Designing a minibinder against a Sphingomonadales AAA family ATPase

The starting design is a 64-residue, two-helix minibinder that lies against a largely helical face of the target, an AAA family ATPase from Sphingomonadales. Every structure and binding effect described here is computed, and none is measured.

Target: MGLSGPRRFAITGAPGAGKSTLIEALTARGWNVVTESARAILQRPGGMELRENDPHGFALAMLEADRAIFEEAMPGQTLIFDRGFADIIAFLRIEKVPVSDVFEKACQHLRFDAPVFRAPAWKGIYRQDDQRIQTWDEAVESDRQCTKAWREFGYELLDLPLASVEERVAFVERHLGPDHWPKT

Starting design: SRLRELLDRIRELLDRLLELWGELNRRDDRNGDRAPRLRREIAAVIREMERAWDEYDEEKAKRR

The predicted pose of the binder on its target:
Amino acid sequence: MGLSGPRRFAITGAPGAGKSTLIEALTARGWNVVTESARAILQRPGGMELRENDPHGFALAMLEADRAIFEEAMPGQTLIFDRGFADIIAFLRIEKVPVSDVFEKACQHLRFDAPVFRAPAWKGIYRQDDQRIQTWDEAVESDRQCTKAWREFGYELLDLPLASVEERVAFVERHLGPDHWPKT
Amino acid sequence: SRLRELLDRIRELLDRLLELWGELNRRDDRNGDRAPRLRREIAAVIREMERAWDEYDEEKAKRR
């Protein structure tokens, strides 16, 4: 009796919608979470300039980083990705950069497991401050573009409840099912 | 295994790409004297990465 193949789930959605808090809580519960590749790239020397001056190159870096982790997953593992390949397409569209074939092929061939979770734009917790300069309208548009991109590749999105992080964790765990829960 | 070796190579190539992209884009050197050489190096590393993924896909297909 061998291990099943790896399972790869994704969480997408709006900025400022509580996704980071949920990701931290899932990590604390023992889930293998793949953190957003954009963050790691931005932390490198020249990373912010790359995003600003060469969004296509920035997108390619995200794709390559995420694909390597996607392919490295081992039988029996369950991974939860903080954003996936379709979010990279949404990024390019927001930046008004043509989506080259490599991104579309990744979305077509490197498939996340159902369900895909969406953190909806959530006005009740959204705030603009020194660390979050996007307007509410920009957050709503980002949510719309992410949703559109994921649906274009055949995914149905499951909306996270507009509720506490504890309720959101329970929602995710219930919809993944006990066979995927962390084993300790 | 060969698949793991190829993934390690791909990660090394990505790290090299990020260094080259960082150098090209830092301090607004995109049109400086070194930019044409950096762009050629970036293109070469991208092609090498594409070949590595092609090898990976071929090797993965053999294991089905």
């Amino acid at each position: 009796m061998g291990l099943s193949g790896p399972r790869r789930f994704a969480i997408t959605g709006a900025p400022g919608a509580g996704k980071s808090t949920l990701i931290e809580a899932l990590t604390a519960r023992g889930w293998n979470v793949v953190t957003e590749s954009a963050r790691a790239i931005l932390q490198r020397p020249g990373g912010m300039e790359l995003r600003e001056n060469d969004p296509h190159g920035f997108a390619l870096a995200m794709l390559e980083a995420d694909r390597a982790i996607f392919e490295e997953a081992m039988p029996g593992q369950t991974l939860i990705f903080d954003r996936g390949f379709a979010d990279i397409i949404a990024f390019l569209r927001i930046e008004k950069v043509p989506v080259s074939d490599v991104f579309e092929k990744a979305c077509q061939h490197l498939r996340f497991d159902a369900p895909v979770f969406r953190a909806p734009a959530w006005k009740g917790i959204y705030r603009q401050d020194d660390q979050r300069i996007q307007t509410w309208d920009e957050a709503v548009e980002s949510d719309r573009q992410c949703t559109k991109a994921w649906r274009e590749f055949g995914y149905e999105l499951l909306d996270l409840p507009l509720a506490s992080v504890e309720e959101r964790v329970a929602f995710v765990e219930r919809h993944l099912g006990p066979d995927h829960w962390p084993k300790t | 295994s060969r698949l793991r070796e190829l993934l390690d190579r791909i990660r090394e190539l990505l790290d090299r790409l990020l260094e080259l992209w960082g150098e090209l884009n830092r301090r607004d050197d995109r049109n400086g004297d070194r930019a044409p050489r950096l762009r050629r190096e970036i293109a070469a590393v991208i092609r090498e990465m594409e070949r590595a993924w092609d090898e990976y896909d071929e090797e993965k297909a053999k294991r089905r």

On the binder's first helix, Leu14, Leu18 and Trp21 cover target residues including Ile41, Leu50, Leu60 and Ala61, while Arg11 and Asp15 form salt bridges to target Glu72 and Arg44. On its second, Trp53, Tyr56, Asp57 and Lys60 engage target Glu64, Arg67 and Glu71. Each round makes swaps in the running best, initially this design, and is judged against it.

1. Q: Do Trp21→Arg, Arg30→Lys and Tyr56→Ser improve recognition of the target? A: No, predicted recognition worsens greatly. The binder shifts. Arg21 keeps target Leu50 but gives up the indole's contacts with Gly57, Leu60 and Ala61, and neither Lys30 nor Ser56 holds a partner. Replacing a broad ring with a charge on a nonpolar patch is a plausible cost.

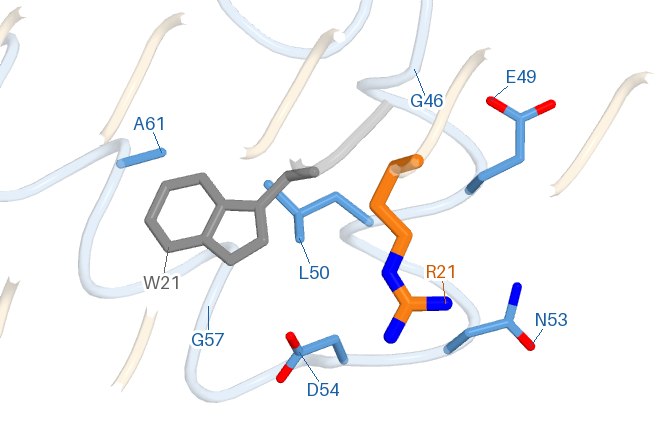
Trp21→Arg, with the old side chain gray, the new one orange, and target residues including Leu50, Gly57 and Ala61 blue. The close-ups each come from a single predicted structure, whose polar contacts are dashed; only those that persist from model to model count as bonds in the text.

2. Q: What consequence do Leu7→Lys, Leu14→Gly and Asn25→Tyr have for binding? A: Predicted binding becomes weaker. Tyr25 adds a hydrogen bond to target Asp54, and Lys7 trades packing for one to Glu71's backbone. But Gly14 loses leucine's contacts with target Ala61, Glu64 and Ala65, and glycine may also loosen the helix.

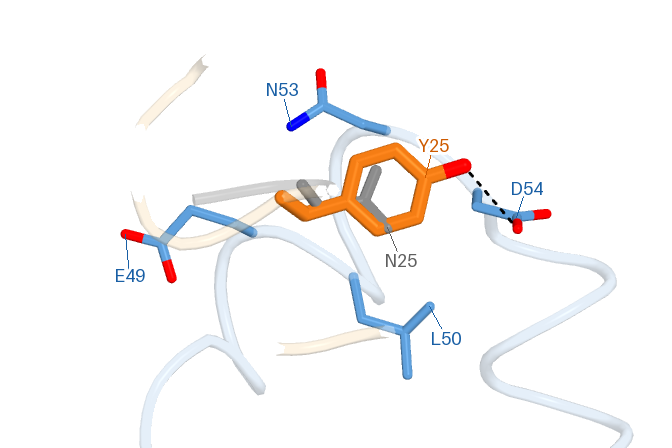
Asn25→Tyr beside target Glu49, Leu50, Asn53 and Asp54.

3. Q: Is the Leu14→Arg, Trp21→Arg, Asn25→Tyr variant a stronger binder? A: No, it is predicted to be far weaker. No reliable placement emerges, so its contacts cannot be read. Two nonpolar side chains facing the target have become charged, which probably suits that surface poorly.

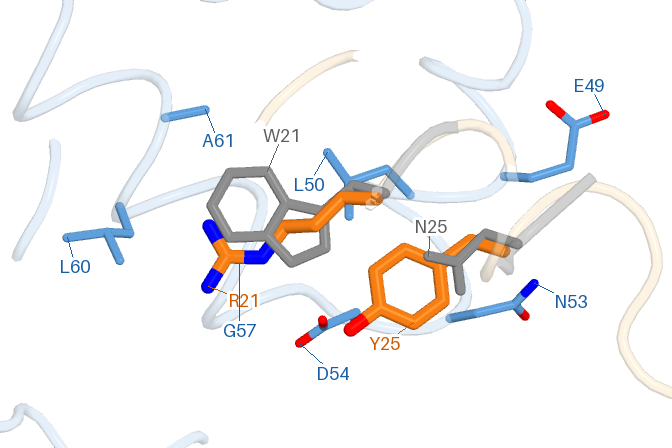
Trp21→Arg and Asn25→Tyr, overlaid on the earlier pose near target Leu50, Asp54 and Leu60.

4. Q: Do Arg11→Phe, Asn25→Leu and Tyr56→Trp make this a better binder? A: No, a much worse one by prediction. Again the model cannot place it with confidence. The swaps remove the groups that bonded to target Glu72 and Glu71, but no new contacts are available to explain the result.

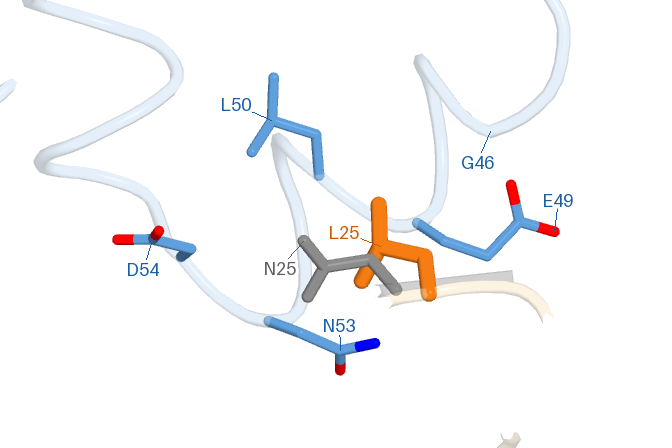
Asn25→Leu, overlaid on the earlier pose near target Glu49 and Leu50.

5. Q: After Arg11→Gln, Gly22→Ala and Asp28→Leu, how well does it bind? A: The prediction is far less well than before. Neutral Gln11 loses the salt bridge to target Glu72, Ala22 only grazes target Gly46, and Leu28 finds no partner. The binder shifts, pulling its Leu7 off target Glu71 and Glu72, so a looser hold on this acidic patch may matter.

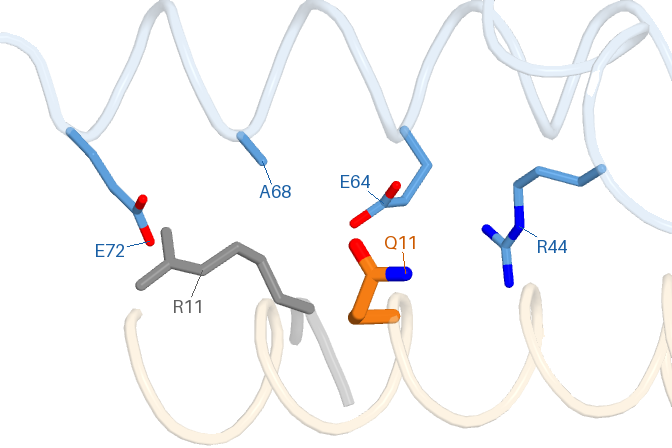
Arg11→Gln with target Arg44, Glu64, Ala68 and Glu72.

6. Q: Do Leu7→Arg, Gly22→Ala and Asp54→Arg improve recognition? A: Yes, predicted recognition improves. Where leucine merely lay against acids, Arg7 forms salt bridges to target Glu64 and Glu71. Position 54, previously unpaired, bridges to target Asp101, while Ala22 makes little contact. The pose shifts, bringing binder Ile10 and Arg11 to target Glu64 and binder Leu17 to target Leu50. Matching charges probably helps, and all three swaps enter the running best.

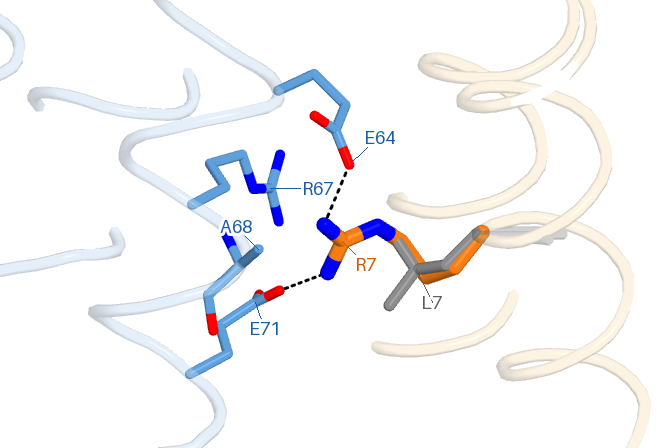
Leu7→Arg near target Glu64, Ala68 and Glu71, with the old binder overlaid on the new pose.

7. Q: What do Asn25→Lys, Arg54→Val and Tyr56→Arg do to binding? A: It becomes weaker in the model. Lys25 lacks the hydrogen bond asparagine now makes to target Glu49, and Val54 gives up the Asp101 bridge. Arg56 pairs with target Glu64 and Glu71 but sits near Arg67, whose like charge may offset the gain.

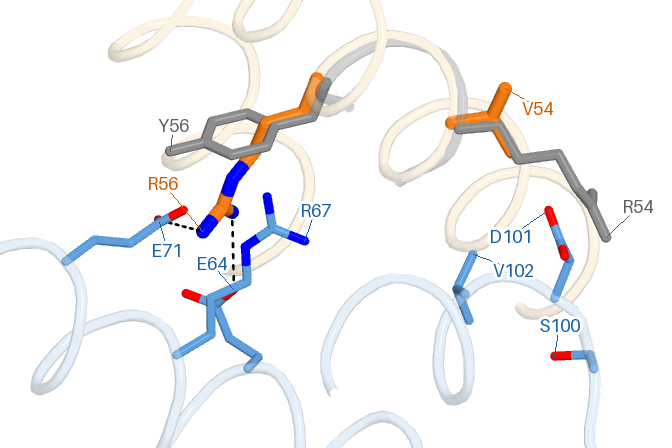
Tyr56→Arg and Arg54→Val with target Glu64, Arg67, Glu71 and Asp101.

8. Q: Is the Arg7→Lys, Leu14→Tyr, Arg30→Lys variant stronger? A: No, it is expected to bind far more weakly. Lys7 keeps target Glu71 but loses Glu64 and Ala68, perhaps because its smaller charged group spans fewer partners. Tyr14 adds target Ile41, though its bulk may fit badly. Position 30 stays marginal.

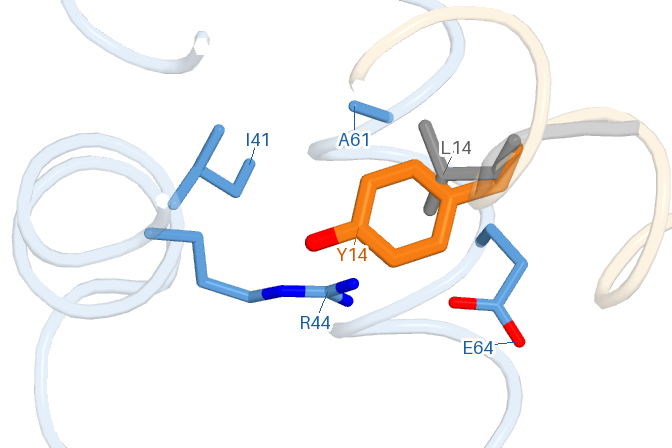
Leu14→Tyr with target Ile41, Arg44, Ala61 and Glu64.

9. Q: Do Arg11→Ile, Arg30→Ser and Ile42→Val make a better binder? A: No, it is predicted to be about the same. Ile11 rests against target Glu64 instead of forming a salt bridge, and positions 30 and 42 had little contact to lose. Arg11's charge therefore seems dispensable here. The running best is unchanged.

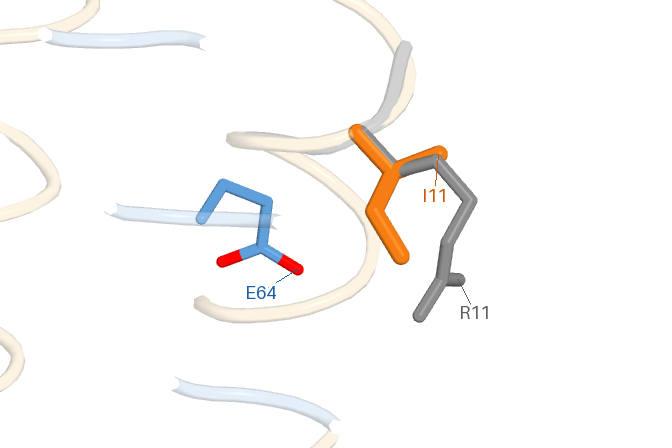
Arg11→Ile beside target Glu64.

10. Q: After Leu14→Ile, Trp21→Ser and Ile46→Gln, how does it bind? A: Far less well, the model suggests. In the running best, Trp21 covers target Glu49, Leu50, Asn53 and Asp54, hydrogen-bonding to the last; serine reaches only the first two. Gln46 trades target Leu60 for a hydrogen bond to Asp54, and Ile14 adds Glu64. Lost nonpolar cover is the likely cost.

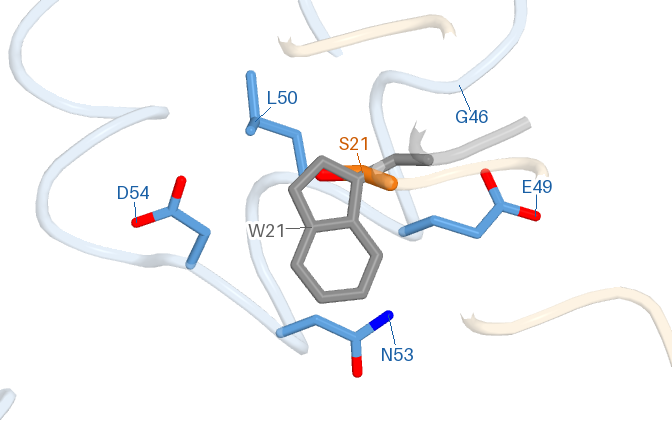
Trp21→Ser with target Glu49, Leu50, Asn53 and Asp54.

11. Q: Do Leu14→Ala, Trp53→Phe and Tyr56→Ser improve recognition? A: Yes, computed recognition improves. Phe53 retains tryptophan's contacts with target Leu63, Glu64, Arg67 and Val102 and adds Leu60. Ala14 touches target Glu64 rather than Ala61, and Ser56 lets go of Glu71 but hydrogen-bonds to Arg67. Smaller side chains may let the helices settle closer, though no single swap can be credited. All three join the running best.

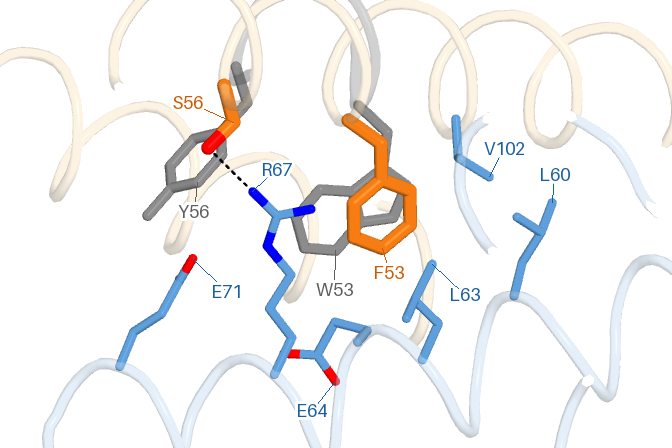
Trp53→Phe and Tyr56→Ser with target Leu60, Leu63, Arg67, Glu71 and Val102.

12. Q: What follows for binding from Ser1→Asp, Ile46→Lys and Lys60→Ile? A: Predicted binding is essentially unchanged. Lys46 keeps target Gly57 and Leu60 while adding a salt bridge to Asp54 and a hydrogen bond to His56. Ile60 loses the bridge to target Glu71, and position 1 stays unengaged. Gain and loss may cancel, and the swaps are not kept.

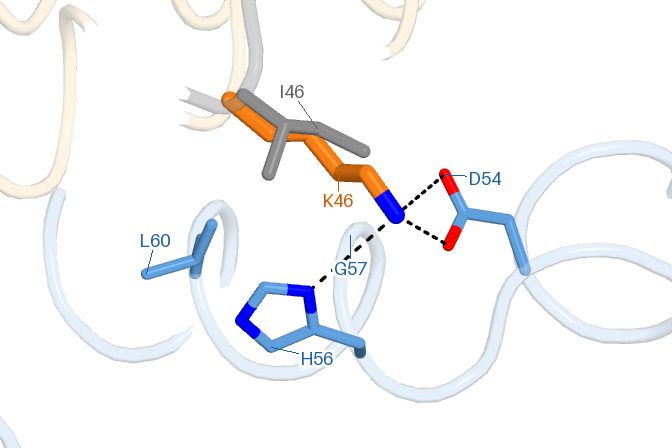
Ile46→Lys with target Asp54, His56, Gly57 and Leu60.

13. Q: Is the Ile10→Trp, Ala22→Gln, Arg54→Lys variant stronger? A: No, it is modelled as far weaker. Trp10 extends from target Glu64 to Leu60 and Leu63, and Gln22 still meets Pro45. But Lys54 loses target Asp101 and Val102, and binder Arg7 loses its Glu71 bridge. The larger ring may disturb its neighbors, and lysine apparently cannot stand in for arginine.

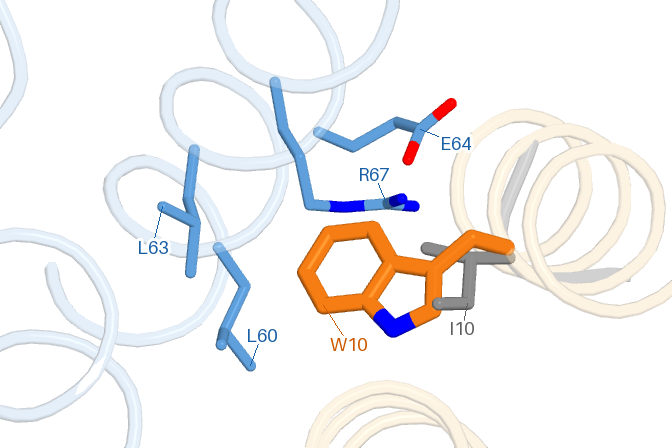
Ile10→Trp with target Leu60, Leu63, Glu64 and Arg67.

14. Q: Do Ile10→Tyr, Arg11→Thr and Leu17→Lys make a better binder? A: No, the prediction is a much worse one. The binder adopts a different pose, with Tyr10 and Thr11 both off target Glu64. Lys17 leaves target Leu50 and Gly57 for Asp54 and His56, suggesting that the new charge favors polar partners at the expense of the earlier fit.

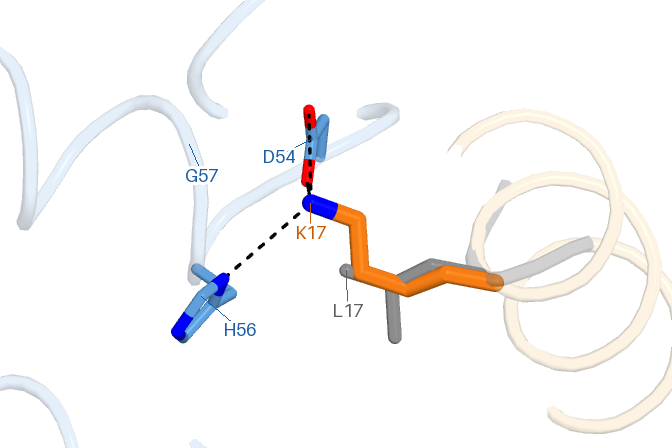
Leu17→Lys near target Asp54, His56 and Gly57, with the old binder overlaid on the new pose.

15. Q: After Leu18→Asp, Trp21→Val and Phe53→Tyr, how well does it bind? A: Probably far less well, by computation. No dependable pose is found. Leu18 and Trp21 both covered target Leu50, which a carboxylate and a short branch are unlikely to do, and Tyr53 brings a hydroxyl to a partly nonpolar site.

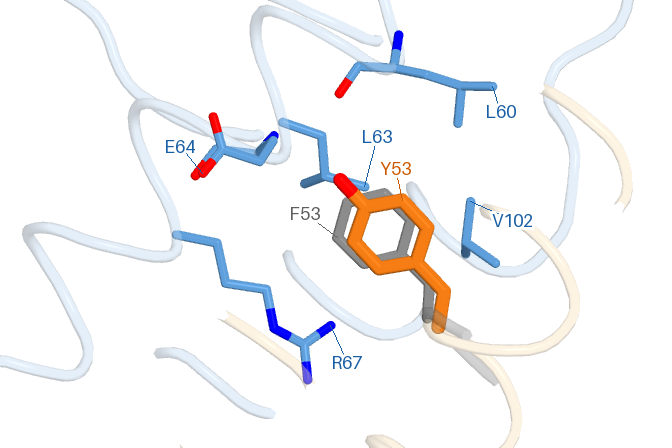
Phe53→Tyr, overlaid on the earlier pose near target Leu60, Leu63 and Val102.

16. Q: Do Asp15→Pro, Leu17→Asn and Trp21→Glu improve recognition? A: No, predicted recognition worsens sharply. Pro15 loses the salt bridge to target Arg44 and may kink the helix. Asn17 only brushes target Leu50 and Gly57. Glu21 hydrogen-bonds to target Asn53 but puts a negative charge beside Asp54, formerly tryptophan's partner.

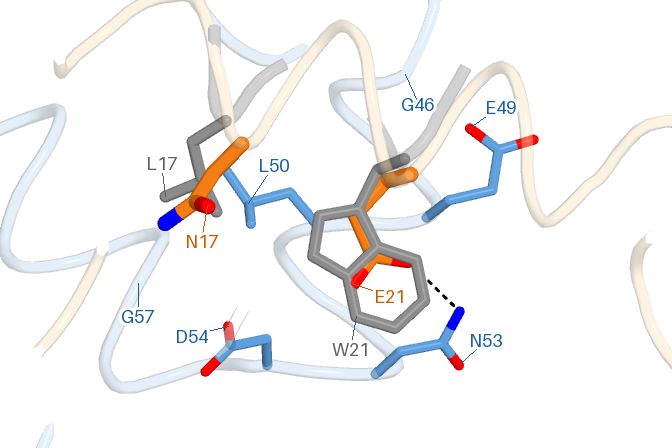
Trp21→Glu and Leu17→Asn with target Leu50, Asn53, Asp54 and Gly57.

The best design overall comes from round 11 and carries Leu7→Arg, Leu14→Ala, Gly22→Ala, Trp53→Phe, Asp54→Arg and Tyr56→Ser. It is predicted to bind better than the start, with a confidently modelled interface.

Final design: SRLRELRDRIRELADRLLELWAELNRRDDRNGDRAPRLRREIAAVIREMERAFRESDEEKAKRR

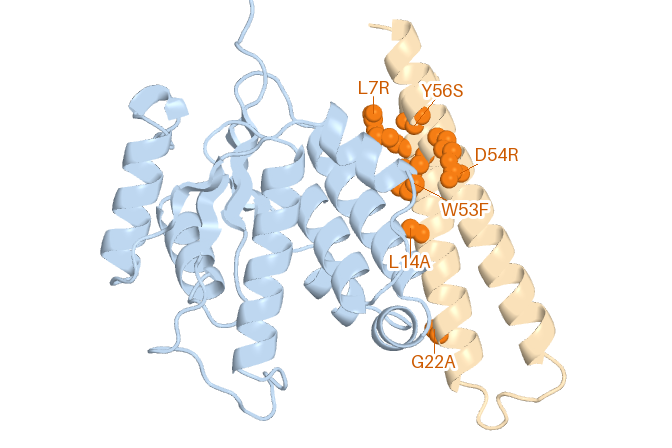
The final complex, with the target pale blue, the binder pale orange and the side chains that differ from the start as orange spheres.

What does this target want? Since swaps came in threes, each preference is an inference. The predictions favor nonpolar cover for target Leu50 from binder Leu17, Leu18 and Trp21; every variant lacking that tryptophan fares far worse. They favor phenylalanine at binder position 53, against target Leu60, Leu63 and Val102, together with small alanine at 14 and serine at 56.

Around this packing they favor matched charges: binder Arg7 toward the target's Glu64, Glu71 and Glu72 cluster, binder Arg54 toward target Asp101, and binder Asp15 and Asp57 toward target Arg44 and Arg67. Binder positions 11, 46 and 60 tolerate some change. The predictions argue against lysine at 7 or 54, aromatic rings at 10, bulk at 14, polar replacements at 17, 18 or 21, and glycine or proline in the middle of the first helix.